# Designing a minibinder for TusB

The target was the sulfurtransferase complex subunit TusB from *Paraphotobacterium marinum*.

Target sequence: MEVLVLLHLVFNSSYKTATTLELIDFVIPNDAIIFIEDGVYNILNDSLLDKLQATTKSIYYLENDVVARGLMPKIKERALINYLDLVRLTENNSQIISW

Starting binder sequence: SRVTRREIRSLFRIGRLIHEAEPDEDFEEVLSRMEEMFLSLDEDEDLEGFARFIRRELREYLEALA

Here is the predicted structure of the unmutated complex.
Amino acid sequence: MEVLVLLHLVFNSSYKTATTLELIDFVIPNDAIIFIEDGVYNILNDSLLDKLQATTKSIYYLENDVVARGLMPKIKERALINYLDLVRLTENNSQIISW
Amino acid sequence: SRVTRREIRSLFRIGRLIHEAEPDEDFEEVLSRMEEMFLSLDEDEDLEGFARFIRRELREYLEALA
Repeated sequence: MEVLVLLHLVFNSSYKTATTLELIDFVIPNDAIIFIEDGVYNILNDSLLDKLQATTKSIYYLENDVVARGLMPKIKERALINYLDLVRLTENNSQIISW
Repeated sequence: SRVTRREIRSLFRIGRLIHEAEPDEDFEEVLSRMEEMFLSLDEDEDLEGFARFIRRELREYLEALA
């Protein structure tokens, strides 16, 4: 039996688009979450991240977008990925959902 | 199939993100042609194969930049 695993591409900030918070209700264990573009601002939302981290360990930030927005000081121990990592992650998951 | 049209559009959005970071006229042409191919696909076409094709093109471009 195959377990469906999702890749969540999060393009939007929860500070500008409240529907991004619905991600909490959809994510399941072993899903991957990638913050891209303005979605990298979600690094500032500790409440969101705490809930997501309770569900999955696979949470990534696109480095180019983090650097472009001056968010490197906030990264700490969080996982940064490059564009090749991003493309590779799209190959490893069953379905992609965008936020 | 396991791949939807929405997933294909997400791959194109990734391709456009890459192009904005590393602009190239030849890559722009590749993206545009794949987008045109996508618009002409019938509903029962092999979307998994098309997704693999898009990902391969993105990967090849990124590796050429290295």

Every structure and binding effect described here was computed, and none was measured.

## Around the target's Tyr83 and Val87

Let's begin on the binder's helix 3 with Leu58Met, at a leucine that rested against the target's Val87. Predicted binding was stronger, and this became the best design so far. Methionine kept the same partner, so the contacts don't explain the gain, though its flexible chain may have fitted the valine more closely.

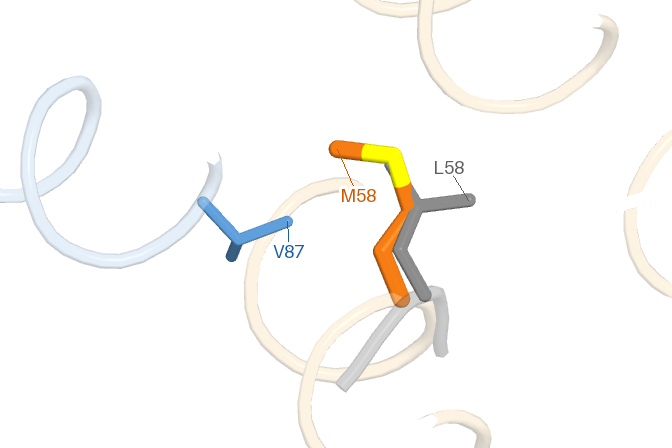
Leu58Met beside Val87, with the old side chain in gray, the new one in orange and target residues in blue. Throughout, dashed lines are the polar contacts of just the one model drawn; a bond that most other predictions lack is treated as absent in the text.

Over on helix 1, Ala21Ser replaced an alanine that just grazed the target's Tyr83. Predicted binding was essentially unchanged, so alanine stayed. The serine hydrogen-bonded to the target's Asn64, and the binder's Arg6 to the backbone of target Ser98. Exposed hydrogen bonds often add little, perhaps because they merely replace bonds to water.

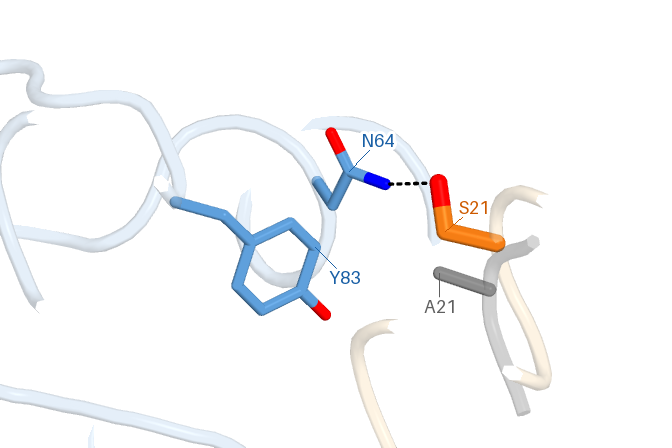
Ala21Ser with the target's Asn64 and Tyr83.

One turn back, Ile18Arg changed an isoleucine lying against the same tyrosine. Predicted binding was much weaker. The complex could not be modelled reliably, but a long, charged side chain was probably a poor match for this nonpolar contact.

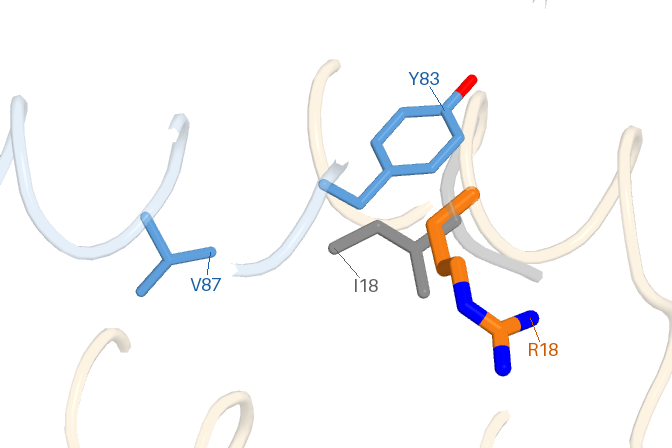
Ile18Arg overlaid on the earlier design's pose, with the target's Tyr83 and Val87.

Glu48Asp shortened a helix 3 residue that had no lasting contact with the target. It was expected to leave affinity about the same and was not kept. Aspartate preserved the charge and likewise stayed clear of the target.

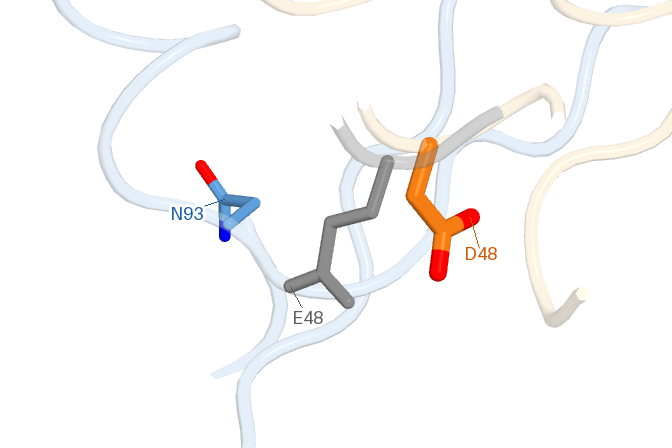
Glu48Asp with the target's Asn93.

Further along that helix came Leu62Gln, where the leucine nestled against the target's Tyr83 and Leu84. This substitution was expected to reduce affinity sharply. No dependable binding arrangement emerged. Presumably a polar amide could not replace the leucine's fit against two largely hydrophobic side chains.

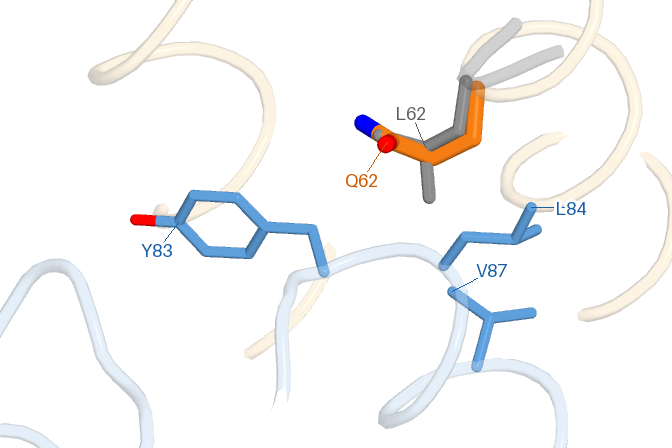
Leu62Gln with the target's Tyr83, Leu84 and Val87.

Ile18Phe put an aromatic ring in place of the isoleucine beside the target's Tyr83. Predicted binding was far weaker, and the binder's placement was again uncertain. Taken with the arginine result, this suggested that hydrophobicity alone was not enough: the site seemed to need isoleucine's compact shape.

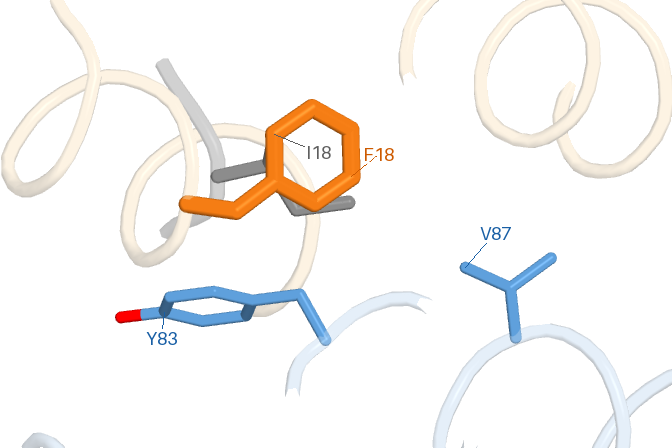
Ile18Phe with the target's Tyr83 and Val87.

## The polar contacts

Now consider Arg13Ile on helix 1. The arginine lay against the target's Phe11 and formed a salt bridge with its Glu37. The variant's predicted binding was weaker. Isoleucine still touched Phe11, but the salt bridge was gone, and the binder's Glu20 now sat close to Glu37. Trading an attraction for a repulsion probably accounted for the loss.

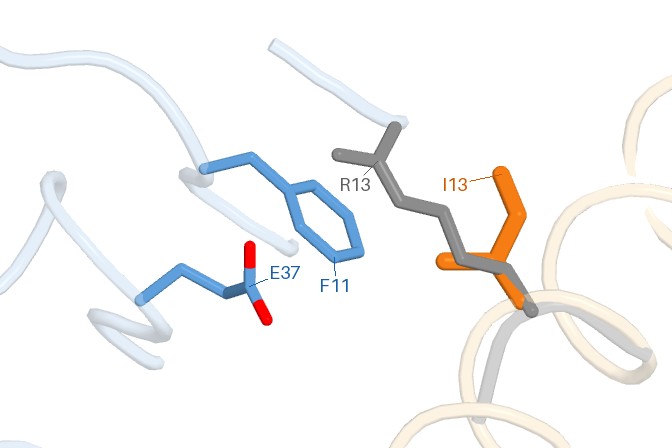
Arg13Ile with the target's Phe11 and Glu37.

Arg55Gln changed a helix 3 arginine that leaned on the target's Thr90 and Glu91. Here predicted binding was much stronger, and the variant, which also carried Met58, became the best design so far. Glutamine kept the Glu91 contact and hydrogen-bonded to both the backbone and side chain of Thr90. The arginine had made no salt bridge, so a shorter amide with well-placed partners likely made better use of the position.

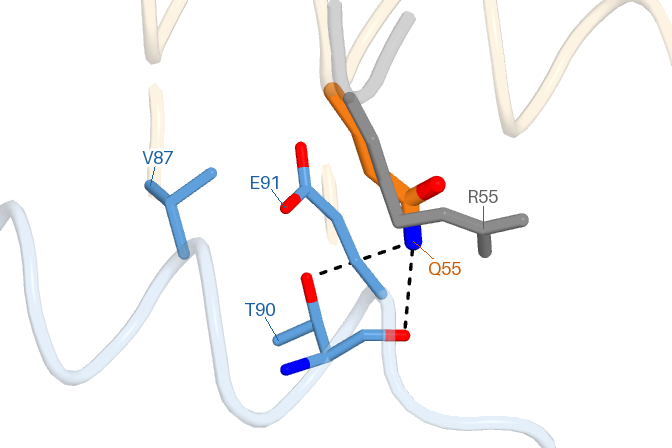
Arg55Gln with the target's Val87, Thr90 and Glu91.

Back on helix 1, Glu7Asp shortened a glutamate that touched the target's strand residue Ile96 and hydrogen-bonded to its backbone. The substitution was expected to reduce affinity. Aspartate kept the contact but lost the hydrogen bond, probably because it was one methylene too short.

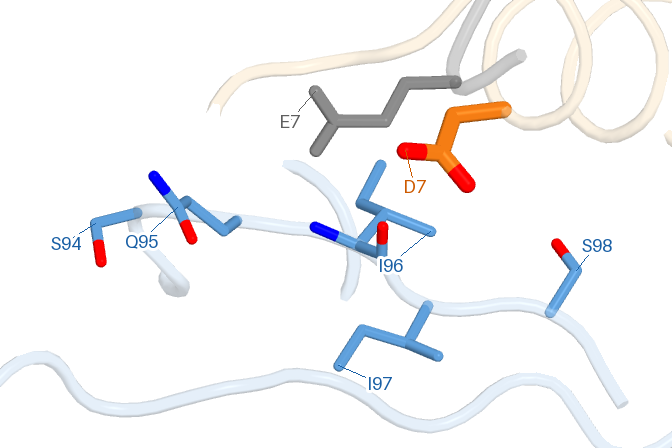
Glu7Asp beside the target's stretch from Ser94 to Ser98.

Three substitutions then came together in Leu17Ile+Gln55Arg+Glu57Val. The binder's Leu17 had touched the target's Glu37 and Tyr83, Gln55 had engaged Thr90 and Glu91, and Glu57 had no regular partner. Predicted binding was much weaker. Ile17 added a contact with the target's Phe11, the binder's Glu7 touched target Gln95, and Val57 stayed clear. Arg55, however, gave up both hydrogen bonds to Thr90. Given the earlier result at that position, this reversal was the likeliest cause, though the variant did not isolate it.

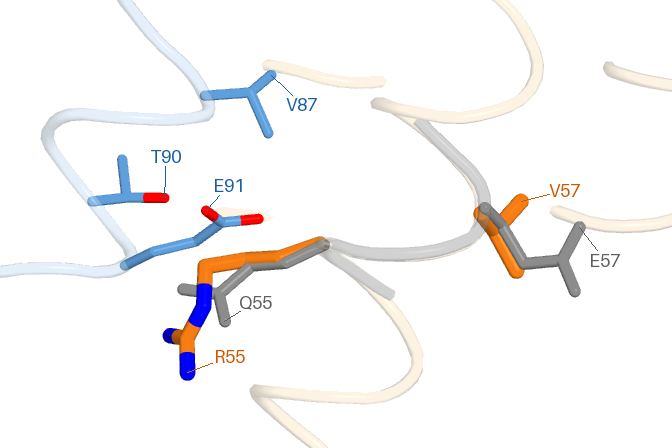
Gln55Arg and Glu57Val with the target's Val87, Thr90 and Glu91.

## A binder loop and the helix faces

Glu22His altered a residue in the loop after helix 1 that made no consistent target contact. Predicted binding hardly moved, and glutamate was retained. Histidine found no partner either, which probably explained the indifference.

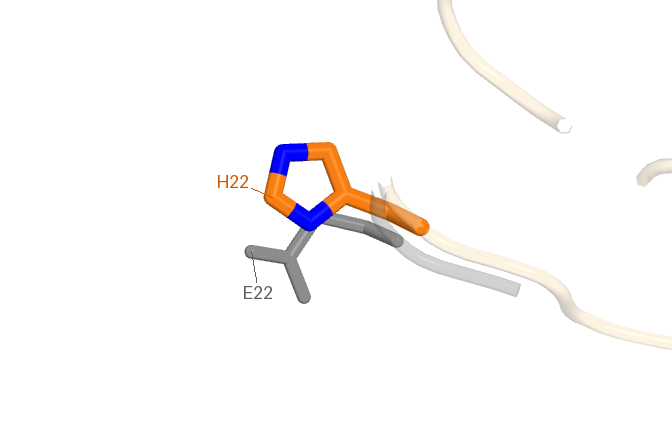
Glu22His, with no target residue near enough to be drawn.

With Leu62Met we returned to the leucine against the target's Tyr83 and Leu84. This variant was expected to reduce affinity. Methionine reached both residues, but the binder's neighboring Glu63 lost its contact with Leu84. Since glutamine had also cost predicted affinity here, leucine's branched, nonpolar shape seemed to matter. Notice that the same substitution had helped at position 58, just one turn away.

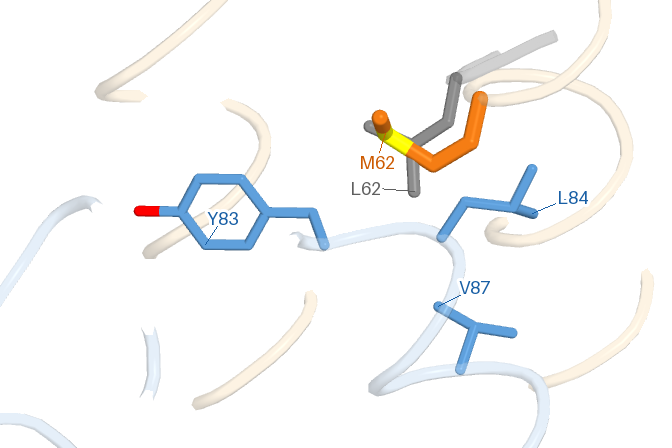
Leu62Met with the target's Tyr83, Leu84 and Val87.

Ser10Phe replaced a small helix 1 residue that hydrogen-bonded to the target's Ser98. Predicted binding was far weaker. The ring pressed against the target's Phe11 and Ser98 but could not keep that bond. Elsewhere, the binder's Arg6 hydrogen-bonded to Ser98 and its Arg59 met target Leu84. These additions evidently did not make up for a lost bond and, probably, some crowding.

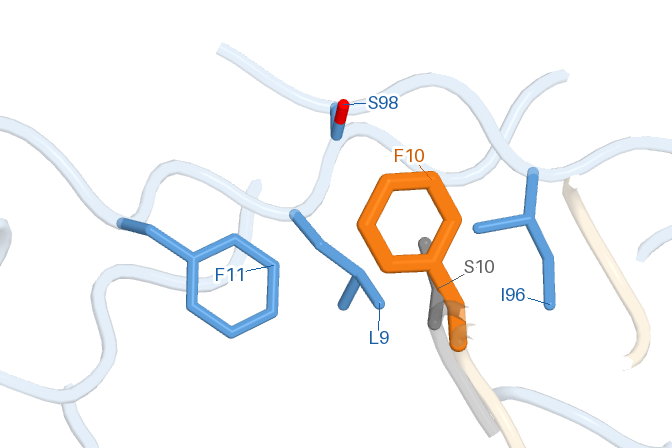
Ser10Phe with the target's Leu9, Phe11, Ile96 and Ser98.

On helix 3, Arg59Phe replaced the salt-bridge partner of the target's Glu91. A large reduction in affinity was expected. Phenylalanine lay against the target's Leu84 and Arg88 instead, while the binder's Glu63 lost touch with Leu84. The new nonpolar contact was apparently a poor exchange for the charge pair.

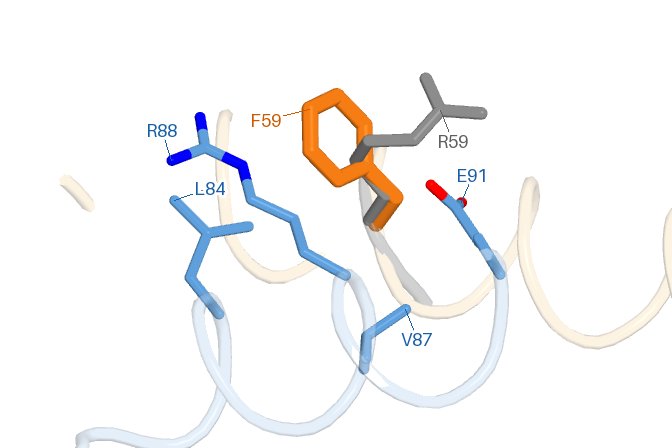
Arg59Phe with the target's Leu84, Val87, Arg88 and Glu91.

## Helix 1 and the binder's ends

In Leu17Ile+Asp24Ser+Ala66Gln, only the leucine had been touching the target, at Glu37 and Tyr83; the other two were loop residues without steady contacts. The combination was expected to enhance affinity and became the best design so far. Ile17 kept both partners and added the target's Phe11, Gln66 brushed its Leu84, and Ser24 stayed away. The binder's Glu7 and Ile14 also regained contacts with the target's Gln95 and Leu9, respectively. Closer seating of helix 1 was a plausible reason, but no substitution could be credited alone. Ile17 had also appeared in the earlier triple variant with much weaker predicted binding, where Gln55 was missing.

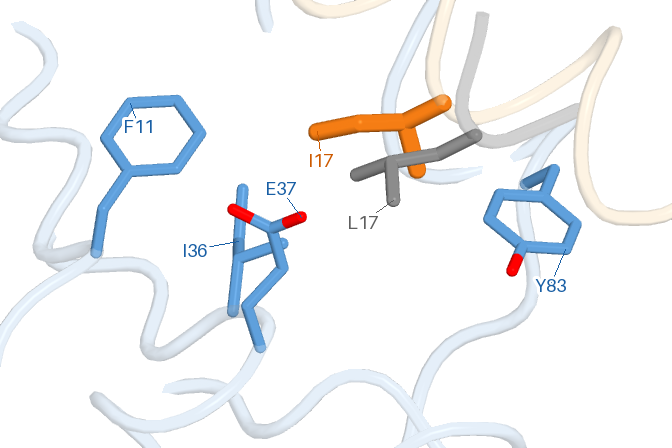
Leu17Ile with the target's Phe11, Ile36, Glu37 and Tyr83.

Next came Arg2Lys+Arg6Glu+His19Leu. The binder's Arg2 had lightly touched the target's Gln95, while Arg6 and His19 had no persistent partners. Predicted binding stayed about level, and none of the three was carried forward. No new residue held a target contact, which may be why even a charge reversal was tolerated.

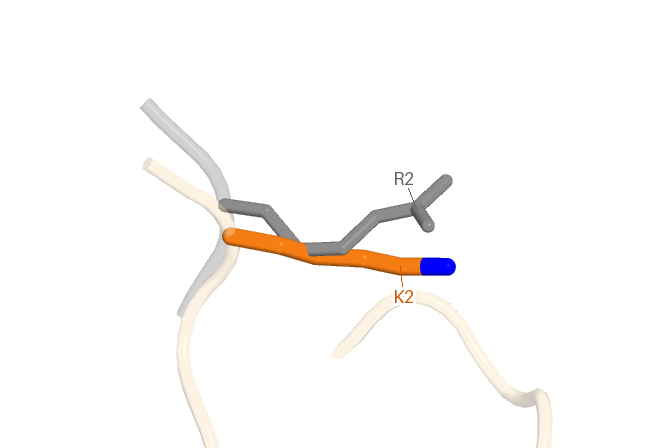
Arg2Lys, with no target residue within drawing distance.

Ser10Asn offered a somewhat larger polar group in place of the serine bonded to the target's Ser98. Predicted binding was weaker. Asparagine lay against the target's Ile96 and made no hydrogen bond to Ser98. As with phenylalanine, the likely lesson was that serine's small hydroxyl had the right reach.

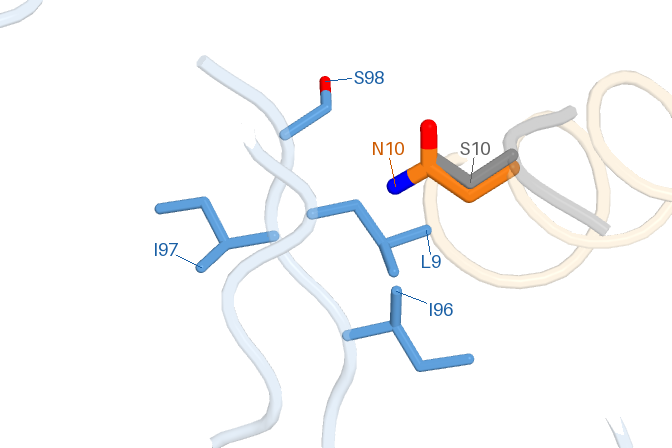
Ser10Asn with the target's Leu9, Ile96, Ile97 and Ser98.

## The interface as a whole

The best design overall carried Leu17Ile+Asp24Ser+Arg55Gln+Leu58Met+Ala66Gln. Its predicted binding was much stronger than that of the starting binder, and its interface was modelled with confidence.

Final binder sequence: SRVTRREIRSLFRIGRIIHEAEPSEDFEEVLSRMEEMFLSLDEDEDLEGFARFIQREMREYLEALQ

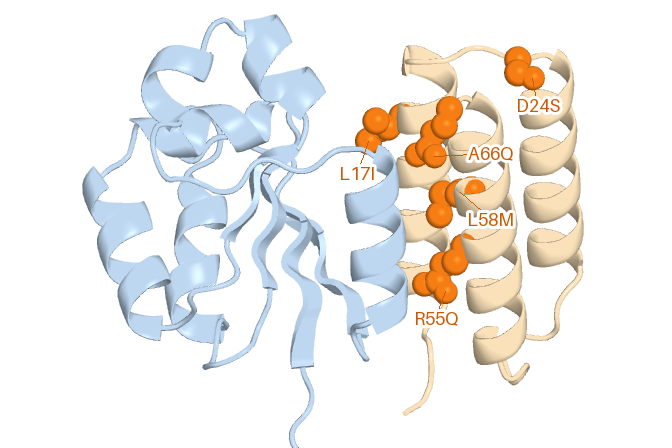
The final complex, with the target in pale blue, the binder in pale orange and side chains that differ from the start as orange spheres.

So what did this target want? The predictions favored closely fitted aliphatic side chains against its Tyr83, Leu84 and Val87: isoleucine at binder position 18, methionine at 58 and leucine at 62. The binder's Ile17 extended that surface to the target's Phe11, though it was never tested alone. Its Leu11 and Ile14, never varied, covered the target's Thr90, Ile96, Leu9 and Leu86.

Around this core, the predictions favored polar groups of the right length. The binder's Gln55 hydrogen-bonded to the target's Thr90, Glu7 to the backbone of Ile96, and Ser10 to Ser98. The binder's Arg13 and Arg59 paired with the target's Glu37 and Glu91, respectively.

The predictions argued against larger residues at binder positions 10 and 18, a shorter acid at 7, arginine at 55, glutamine or methionine at 62, and trading either salt bridge for a hydrophobic contact. Substitutions confined to positions with little or no target contact made almost no predicted difference.